# Designing a minibinder against a Quadrisphaera anti-sigma factor antagonist

The target is an anti-sigma factor antagonist from Quadrisphaera: MRRPLDVDLHRNDENDEVEVLHLIGDLDLQSAPELRGWSSELLAEPADGGERATVVVVDLTDVPFVDSTGVGALLSVRREVRARGGELVLAGPSPELRHLLGSLGLPAVLRVYDTRDDAVAHLRQPDVSS

The starting binder has 88 residues: SIEEGRKKVAELLKEGKIGEAIKEVAKIAEKLDPKQGKFFFQLYFIRIERYVEKNIDKLQELQKGKSKEEIRKERKEDLEKARKKLNQ

The two are predicted to dock like this:
């Protein structure tokens, strides 16, 4: 049974440069356009002169199914985020999706974390090497 | 259009009319399809919070007689009220 896709957008209280895109439902051919639409609005130039987040965490904890079209949509959104100087990371992918990403070689360029909290914690740490 | 709405929100924020800006965001969200409207409101919830903090000194000047804490509290109350109304 297909699950309609929905989204919750969250500000990270500890890091203003991070926004969390919490997806709920299936990411597939029918819902990929919805993700692209939300992402387009997220990435639109703020009319109020504010700053966009530099990191988008896509939380997949409540996304039980992702097909090849859904992976394509995620990569397309990542491309748009990176074009604006940002970065997109994934949190909480199913074991099946994590395996698929691995078989496609995508973890070399697409960071994957177990949870959104892990992703945020990693991004919050200061860079001591510089 | 959404673009015209963004400009109106920006104008209201620059004038220090935070409550009116929040009402405009909610009005736009109500006219969009439910999923898009929900996302639009969530996005502007974040943007207005950031705007107020970044511009708190300017807003206090525009809203003479209010402390910074008063401005923050009114923004928070107005946003929560709009969220509840939108979810009805």
């Amino acid at each position: 049974m297909r699950r309609p896709l929905d989204v919750d957008l969250h500000r990270n209280d500890e890091n203003d440069e991070v926004e969390v895109l919490h997806l709920i439902g299936d990411l597939d051919l029918q819902s990929a356009p919805e993700l692209r639409g939300w992402s387009s609005e997220l990435l639109a130039e703020p009319a109020d002169g504010g700053e966009r987040a530099t990191v988008v965490v896509v939380d997949l904890t409540d996304v039980p199914f992702v097909d090849s079209t859904g992976v394509g949509a995620l990569l397309s959104v990542r491309r748009e985020v990176r074009a604006r100087g940002g970065e997109l990371v994934l949190a909480g992918p199913s074991p099946e999706l994590r395996h698929l990403l691995g078989s496609l070689g995508l973890p070399a360029v697409l960071r994957v974390y177990d949870t959104r909290d892990d992703a945020v914690a990693h991004l919050r740490q200061p860079d001591v090497s510089s | 259009s959404i673009e015209e709405g963004r400009k109106k929100v920006a104008e209201l924020l620059k004038e220090g009319k935070i409550g009116e800006a929040i009402k405009e965001v909610a009005k736009i969200a109500e006219k969009l399809d439910p999923k898009q409207g929900k996302f639009f409101f969530q996005l502007y919830f974040i943007r207005i919070e950031r705007y107020v903090e970044k511009n708190i000194d300017k807003l206090q000047e525009l809203q003479k007689g209010k402390s910074k804490e008063e401005i923050r509290k009114e923004r928070k109350e107005d946003l929560e009220k709009a969220r509840k109304k939108l979810n009805q």

The site combines target strand residues Val7, Leu9 and Leu21 with target helix residues Trp38 and Leu42. Around this hydrophobic patch lie the target's charged Asp6, Arg11, Asp16, Glu34 and Glu41. The binder docks mainly through helix 3, assisted by helix 1.

All structures and binding effects here are model predictions, and experiments might show otherwise. Each design is compared with the parent sequence, the best so far. Residues belong to the binder unless marked as the target's.

## Alanine 10 to arginine, phenylalanine 39 to tryptophan, glutamine 42 to valine, lysine 54 to leucine

Ala10 touches target Ala47 and Asp48, Phe39 sits in the hydrophobic patch, and Gln42 hydrogen-bonds to target Asp8 and Leu9. Lys54 has no regular partner.

The design is predicted to be very damaging, and no reliable complex emerges. Tryptophan may fit the patch poorly, while valine cannot make side-chain hydrogen bonds.

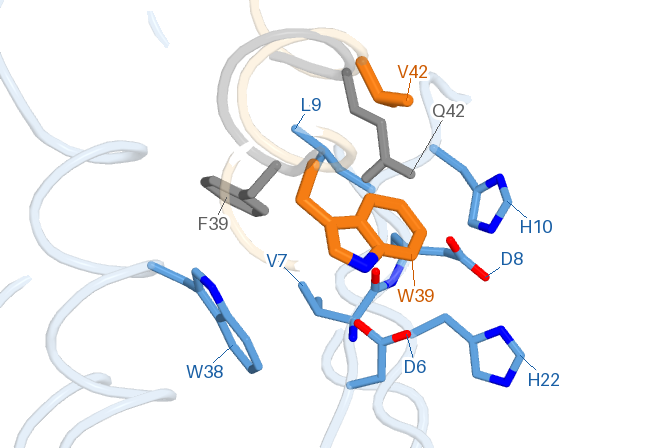
Positions 39 and 42 change to tryptophan and valine (old gray, new orange), overlaid on the parent pose with target Asp6, Val7, Asp8, Leu9 and Trp38 (blue). Each close-up shows one of several predicted models, with close polar atoms joined by dashes; the text goes by what most predictions agree on, which may be fewer bonds.

## Leucine 13 to methionine, phenylalanine 39 to leucine, glutamine 42 to glycine, isoleucine 46 to methionine

Leu13 grazes target Asp48, while Phe39, Gln42 and Ile46 all meet target Leu9.

The calculation strongly disfavors this set. Docking becomes uncertain, perhaps because leucine covers less of the patch and glycine loosens helix 3.

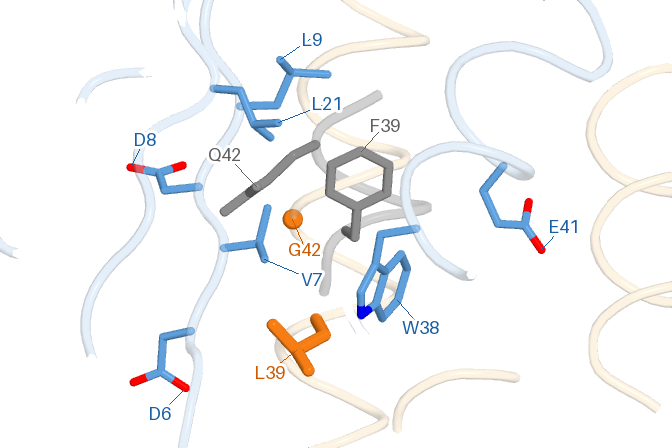
Positions 39 and 42 change to leucine and glycine, with target Val7, Leu9 and Trp38.

## Tyrosine 44 to glutamine, phenylalanine 45 to alanine

Both aromatic residues lie on helix 3 without consistently touching the target.

Replacing them is expected to help, and this design becomes the parent sequence. Gln44 brushes target Glu41. Lys35 gains a backbone hydrogen bond to target Trp38, and Gln36 and Arg50 settle against target Gly37 and Asp16, although Lys38 loses its bond to target Val7. Removing bulk may let the helix seat better.

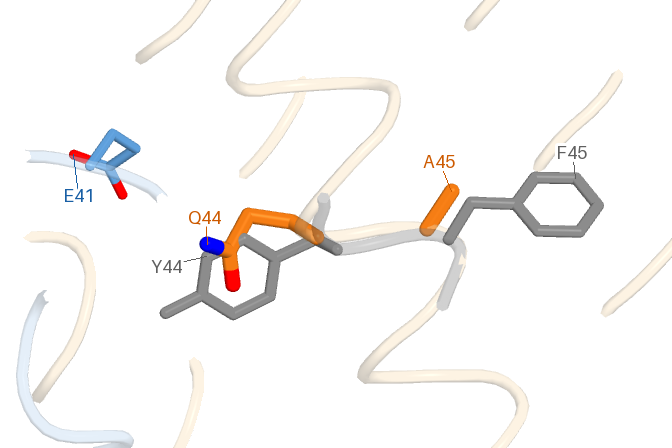
Positions 44 and 45 change to glutamine and alanine, with target Glu41.

## Phenylalanine 39 to leucine, glutamine 42 to methionine, leucine 43 to valine, tyrosine 51 to arginine

Phe39, Gln42 and Leu43 gather around target Leu9, and Tyr51 rests on target Asp48.

The result is inferior by the score. The binder docks differently, with none of the new residues steadily engaged. Shrinking both Phe39 and Leu43 probably leaves the patch underfilled.

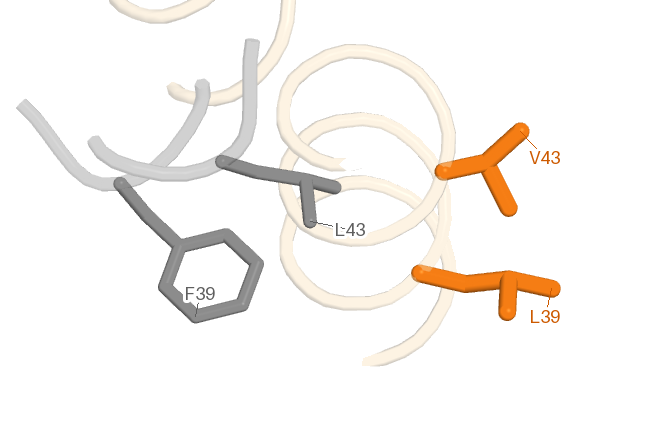
Positions 39 and 43 change to leucine and valine, with the parent overlaid on the variant's pose.

## Glutamine 36 to arginine, leucine 43 to tryptophan, arginine 50 to lysine, tyrosine 51 to lysine

Gln36 meets target Gly37 and Trp38, and Leu43 lies against target Leu9, Glu41 and Leu42. Arg50 pairs with target Glu19, while Tyr51 touches target Asp48.

These substitutions are expected to hurt. The binder shifts and all four positions disengage, possibly because tryptophan is too large for leucine's place.

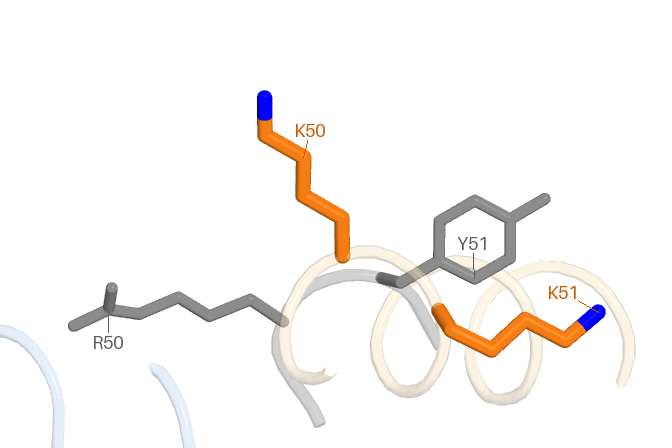
Positions 50 and 51 change to lysine, with the parent overlaid on the variant's pose.

## Leucine 43 to phenylalanine, glutamate 49 to leucine

Leu43 sits on the patch, and Glu49 forms a salt bridge with target Arg11.

This pair is far inferior by the score. Phe43 keeps leucine's partners, but Leu49 only grazes target Arg11. Gln44 gains a hydrogen bond to target Glu41, while Lys35 and Arg47 lose theirs to target Trp38 and Leu42. The missing charge pair, or displacement by the larger ring, could be responsible.

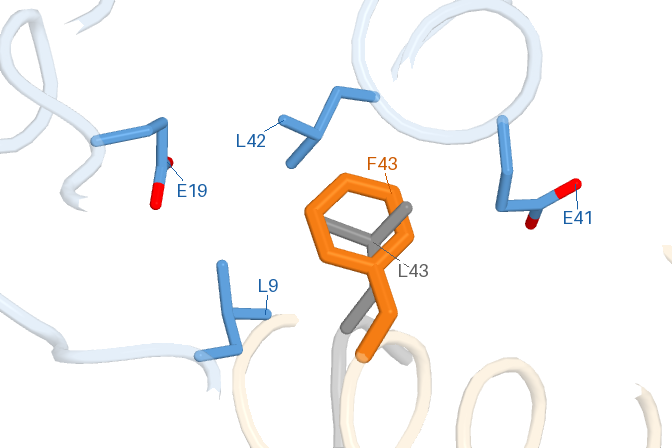
Leucine 43 to phenylalanine is shown with target Leu9, Glu41 and Leu42.

## Isoleucine 2 to methionine, alanine 10 to glycine, phenylalanine 41 to leucine, lysine 84 to glutamate

On helix 1, Ile2 brushes target Glu41 and Ala10 touches target Ala47 and Asp48. Phe41 and Lys84 lack lasting target contacts.

The calculation favors this design, making it the parent sequence. Met2 and Gly10 make only light contact, but Val9 now rests on target Ala47. Glycine may let helix 1 approach that loop, though no substitution can be credited alone.

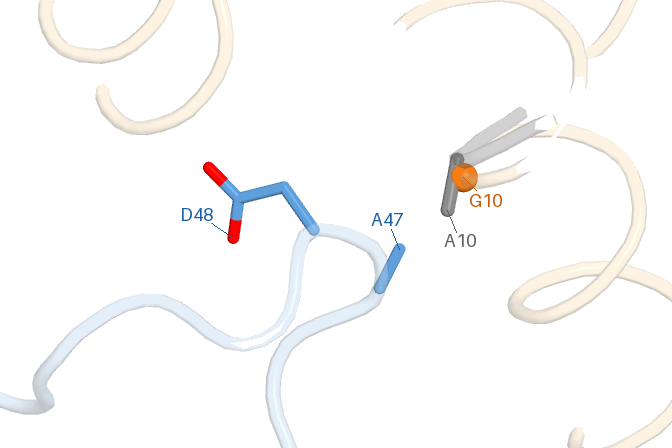
Alanine 10 to glycine is shown with target Ala47 and Asp48.

## Arginine 6 to histidine, leucine 13 to phenylalanine, leucine 43 to isoleucine, arginine 47 to lysine

Arg6 pairs with target Glu41, Leu13 skims target Asp48, and Leu43 occupies the patch. Arg47 hydrogen-bonds to the backbone of target Leu42.

The combination is expected to hurt badly. The binder moves, leaving these positions without stable partners. Histidine and lysine may lack arginine's reach and hydrogen-bonding geometry.

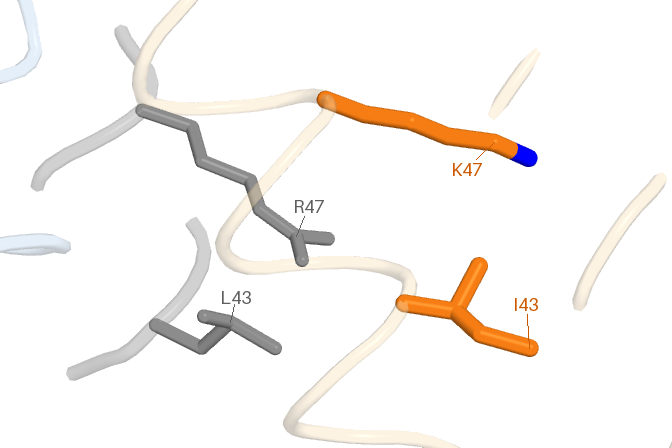
Positions 47 and 43 change to lysine and isoleucine, with the parent overlaid on the variant's pose.

## Lysine 35 to leucine, arginine 47 to tryptophan, glutamate 49 to lysine, arginine 50 to histidine

Lys35 and Arg50 form salt bridges with target Glu34 and Glu19, respectively. Arg47 bonds to target Leu42, and Glu49 lightly touches target Arg11.

The changes are predicted to be severely damaging, with no dependable placement. Stripping polar anchors from both ends of the contact surface is a plausible cause.

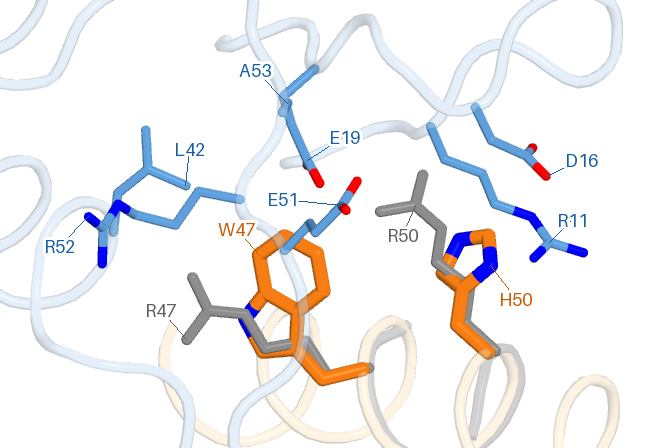
Positions 47 and 50 change to tryptophan and histidine, overlaid on the parent pose with target Asp16, Glu19 and Leu42.

## Methionine 2 to isoleucine, aspartate 33 to glycine

Met2 grazes target Glu41, while Asp33 lies in a loop without a regular target partner.

The design is disfavored by the calculation. The restored Ile2 makes the same light contact and Gly33 stays unengaged, so the contacts do not explain the result.

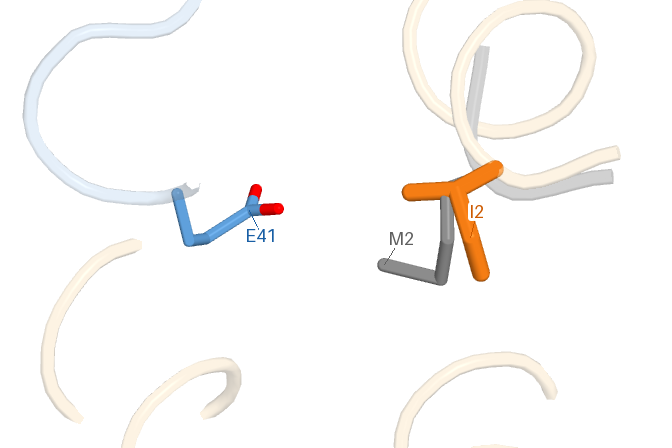
Methionine 2 to isoleucine is shown with target Glu41.

## Arginine 6 to isoleucine, phenylalanine 39 to isoleucine, isoleucine 46 to threonine, tyrosine 51 to phenylalanine

Arg6 pairs with target Glu41, Phe39 covers the patch, Ile46 touches target Leu9 and Arg11, and Tyr51 meets target Asp48.

By the score, this design is greatly inferior. It docks differently, with all four positions disengaged, probably reflecting a lost salt bridge and reduced hydrophobic coverage.

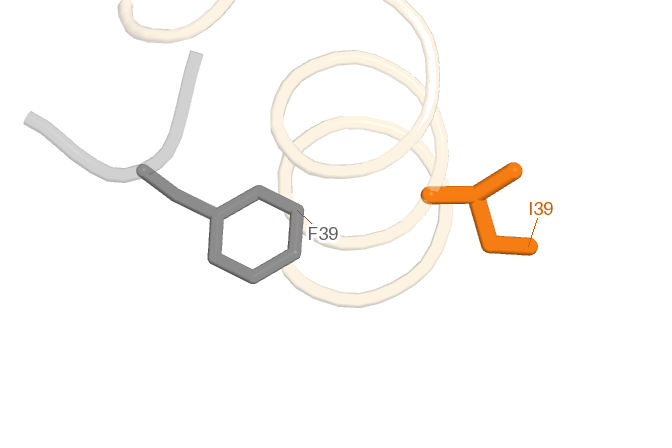
Phenylalanine 39 to isoleucine is shown with the parent overlaid on the variant's pose.

## Phenylalanine 39 to glutamate, glutamine 42 to isoleucine, arginine 47 to methionine, glutamate 49 to aspartate

Phe39 fills the patch, Gln42 and Arg47 bond to the target backbone at Leu9 and Leu42, and Glu49 skims target Arg11.

The calculation heavily disfavors the design and finds no convincing complex. Burying glutamate among hydrophobic residues is likely costly, as is losing hydrogen-bonding side chains.

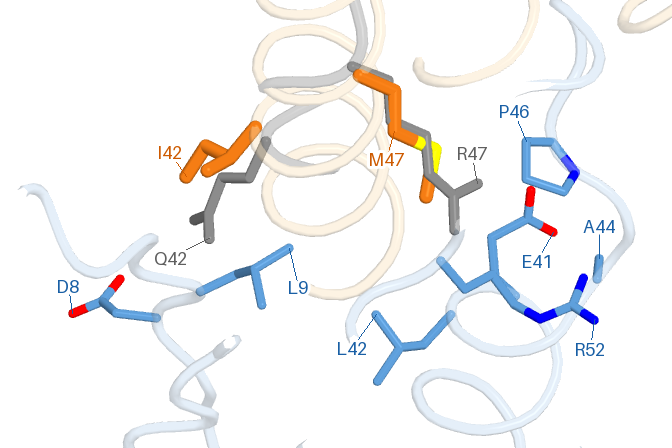
Positions 47 and 42 change to methionine and isoleucine, overlaid on the parent pose with target Leu9, Leu42 and Pro46.

## Lysine 35 to arginine, phenylalanine 39 to tryptophan

Lys35 bonds to the backbone of target Leu5 and pairs with target Glu34. Both it and Phe39 lean on target Trp38.

This pair is expected to hurt greatly, and the binder cannot be reliably placed. Charge and aromatic character are preserved, which suggests that size and shape matter here.

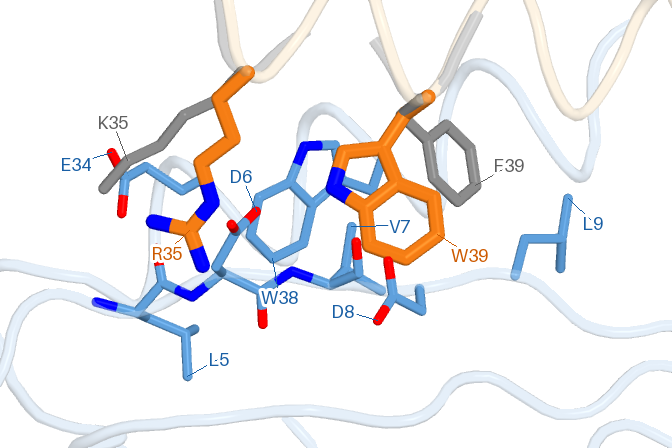
Positions 39 and 35 change to tryptophan and arginine, overlaid on the parent pose with target Leu5, Val7, Glu34 and Trp38.

## Phenylalanine 39 to proline, phenylalanine 40 to tyrosine, glutamine 42 to arginine, glutamate 49 to methionine

Both phenylalanines touch target Glu41, Gln42 bonds to target Leu9, and Glu49 brushes target Arg11.

The set is predicted to be highly damaging, leaving docking unresolved. Proline removes the ring covering the patch and probably distorts helix 3.

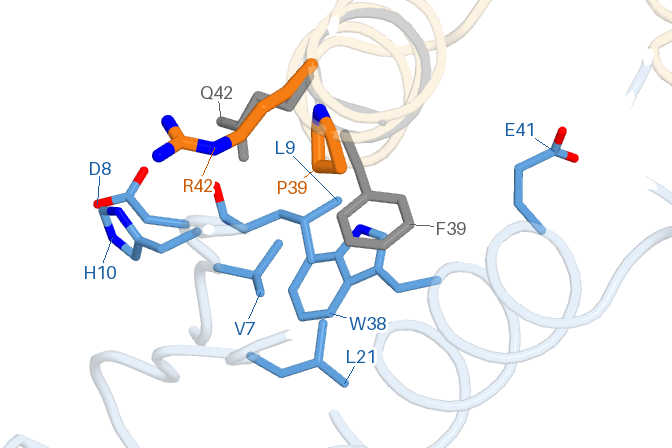
Positions 39 and 42 change to proline and arginine, overlaid on the parent pose with target Val7, Leu9 and Trp38.

## Glutamate 30 to lysine, glutamine 42 to serine, arginine 50 to lysine, arginine 75 to methionine

Glu30 and Arg75, on helices 2 and 4, lack regular target partners. Gln42 bonds to target Leu9. Arg50 pairs with target Glu19 but sits near the positive target Arg11.

This design is predicted to be advantageous and becomes the parent sequence. Lys50 forms a salt bridge with target Asp16, although Ser42 only grazes target Leu9 and Phe39 loses target Leu42. Relief of charge repulsion may contribute, but its effect is not isolated.

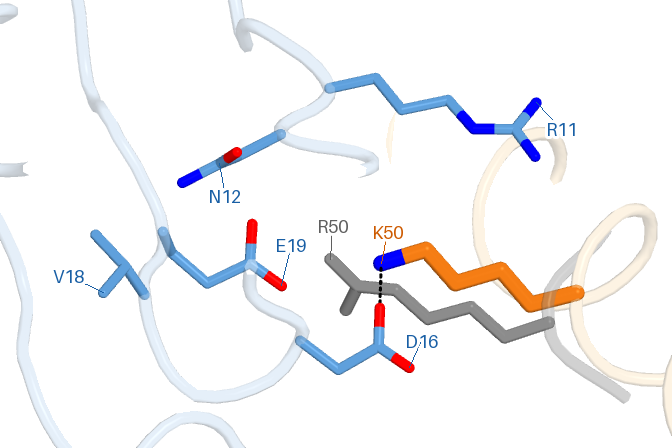
Arginine 50 to lysine is shown with target Arg11, Asp16 and Glu19.

## Glutamine 36 to glutamate, phenylalanine 40 to methionine, serine 42 to glutamine, lysine 50 to arginine

Gln36 bonds to the target backbone at Glu34 and Trp38. Phe40, Ser42 and Lys50 meet target Glu41, Leu9 and Asp16, respectively.

The result is much inferior by the score. Met40 keeps its partner, Gln42 regains hydrogen bonds, and Arg50 pairs with target Asp16 and Glu19. However, Arg50 again approaches target Arg11, and Glu36 merely skims target Trp38. Repulsion and lost backbone bonds may outweigh the added contacts.

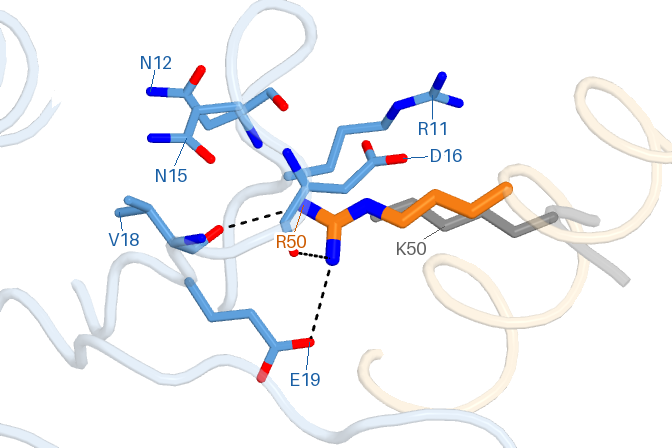
Lysine 50 to arginine is shown with target Arg11, Asp16 and Glu19.

## Phenylalanine 39 to leucine, glutamate 49 to tyrosine

Phe39 spans target Val7, Leu9, Leu21, Trp38 and Glu41, while Glu49 pairs with target Arg11.

The calculation sharply disfavors the pair. No trustworthy complex appears, plausibly because hydrophobic coverage and a salt bridge are sacrificed together.

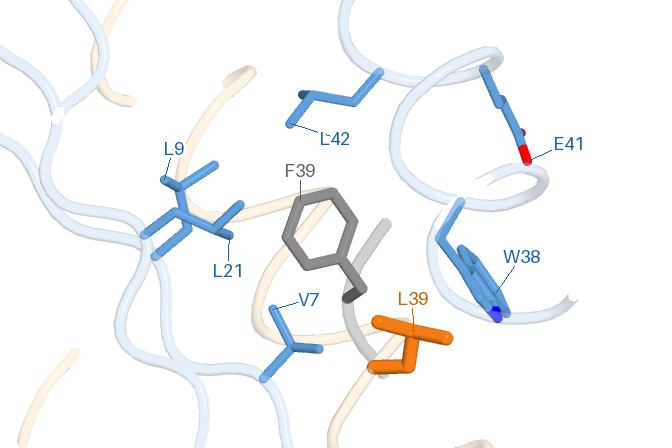
Phenylalanine 39 to leucine is shown with target Val7, Leu9, Leu21 and Trp38.

## Phenylalanine 40 to tryptophan, arginine 47 to glycine, glutamate 49 to lysine, lysine 54 to valine

Phe40 touches target Glu41, Arg47 meets target Leu42 and Pro46, Glu49 pairs with target Arg11, and Lys54 grazes target Asp16.

These substitutions are expected to hurt severely, and placement is uncertain. Glycine cannot replace arginine's contacts, and Lys49 may repel target Arg11.

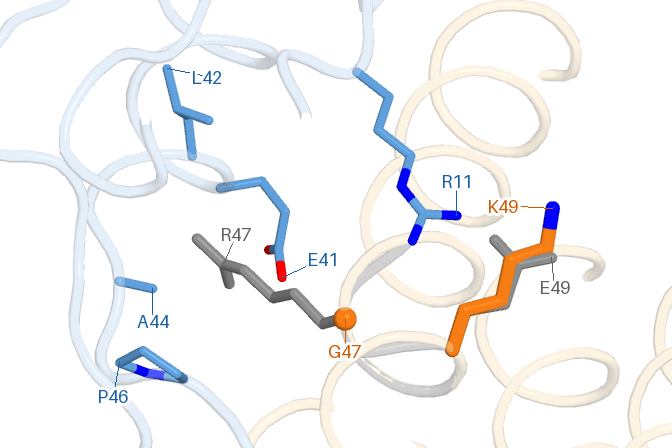
Positions 47 and 49 change to glycine and lysine, overlaid on the parent pose with target Arg11, Leu42 and Pro46.

## What the predictions favor

The best design is the parent sequence that introduces Lys30, Ser42, Lys50 and Met75. It inherits Gln44 and Ala45, along with Met2, Gly10, Leu41 and Glu84. It is far superior to the start by the score, with a confidently predicted interface.

Final sequence: SMEEGRKKVGELLKEGKIGEAIKEVAKIAKKLDPKQGKFFLSLQAIRIEKYVEKNIDKLQELQKGKSKEEIRKEMKEDLEKAREKLNQ

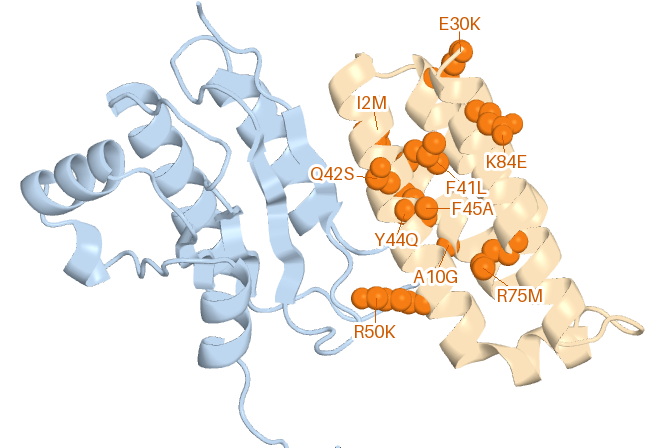
The final complex has the target in pale blue, the binder in pale orange, and substituted side chains as orange spheres.

The predictions favor a hydrophobic face on helix 3, with Phe39 and Leu43 on the patch, flanked by Phe40 and Ile46. Every design that alters Phe39 or Leu43 fares worse, although each carries other substitutions too.

Around that face, they favor complementary charges: Arg6, Lys35, Lys38 and Lys50 opposite target Glu41, Glu34, Asp6 and Asp16, respectively, and Glu49 opposite target Arg11. Gln36 and Arg47 supply hydrogen bonds to the target backbone, while Val9 and Tyr51 rest on the target loop at Ala47 and Asp48. Smaller residues at positions 10, 44 and 45 accompany predicted gains.

The calculations argue against resizing the central hydrophobic residues, placing charge or proline among them, removing the polar anchors, or bringing positive charge close to target Arg11.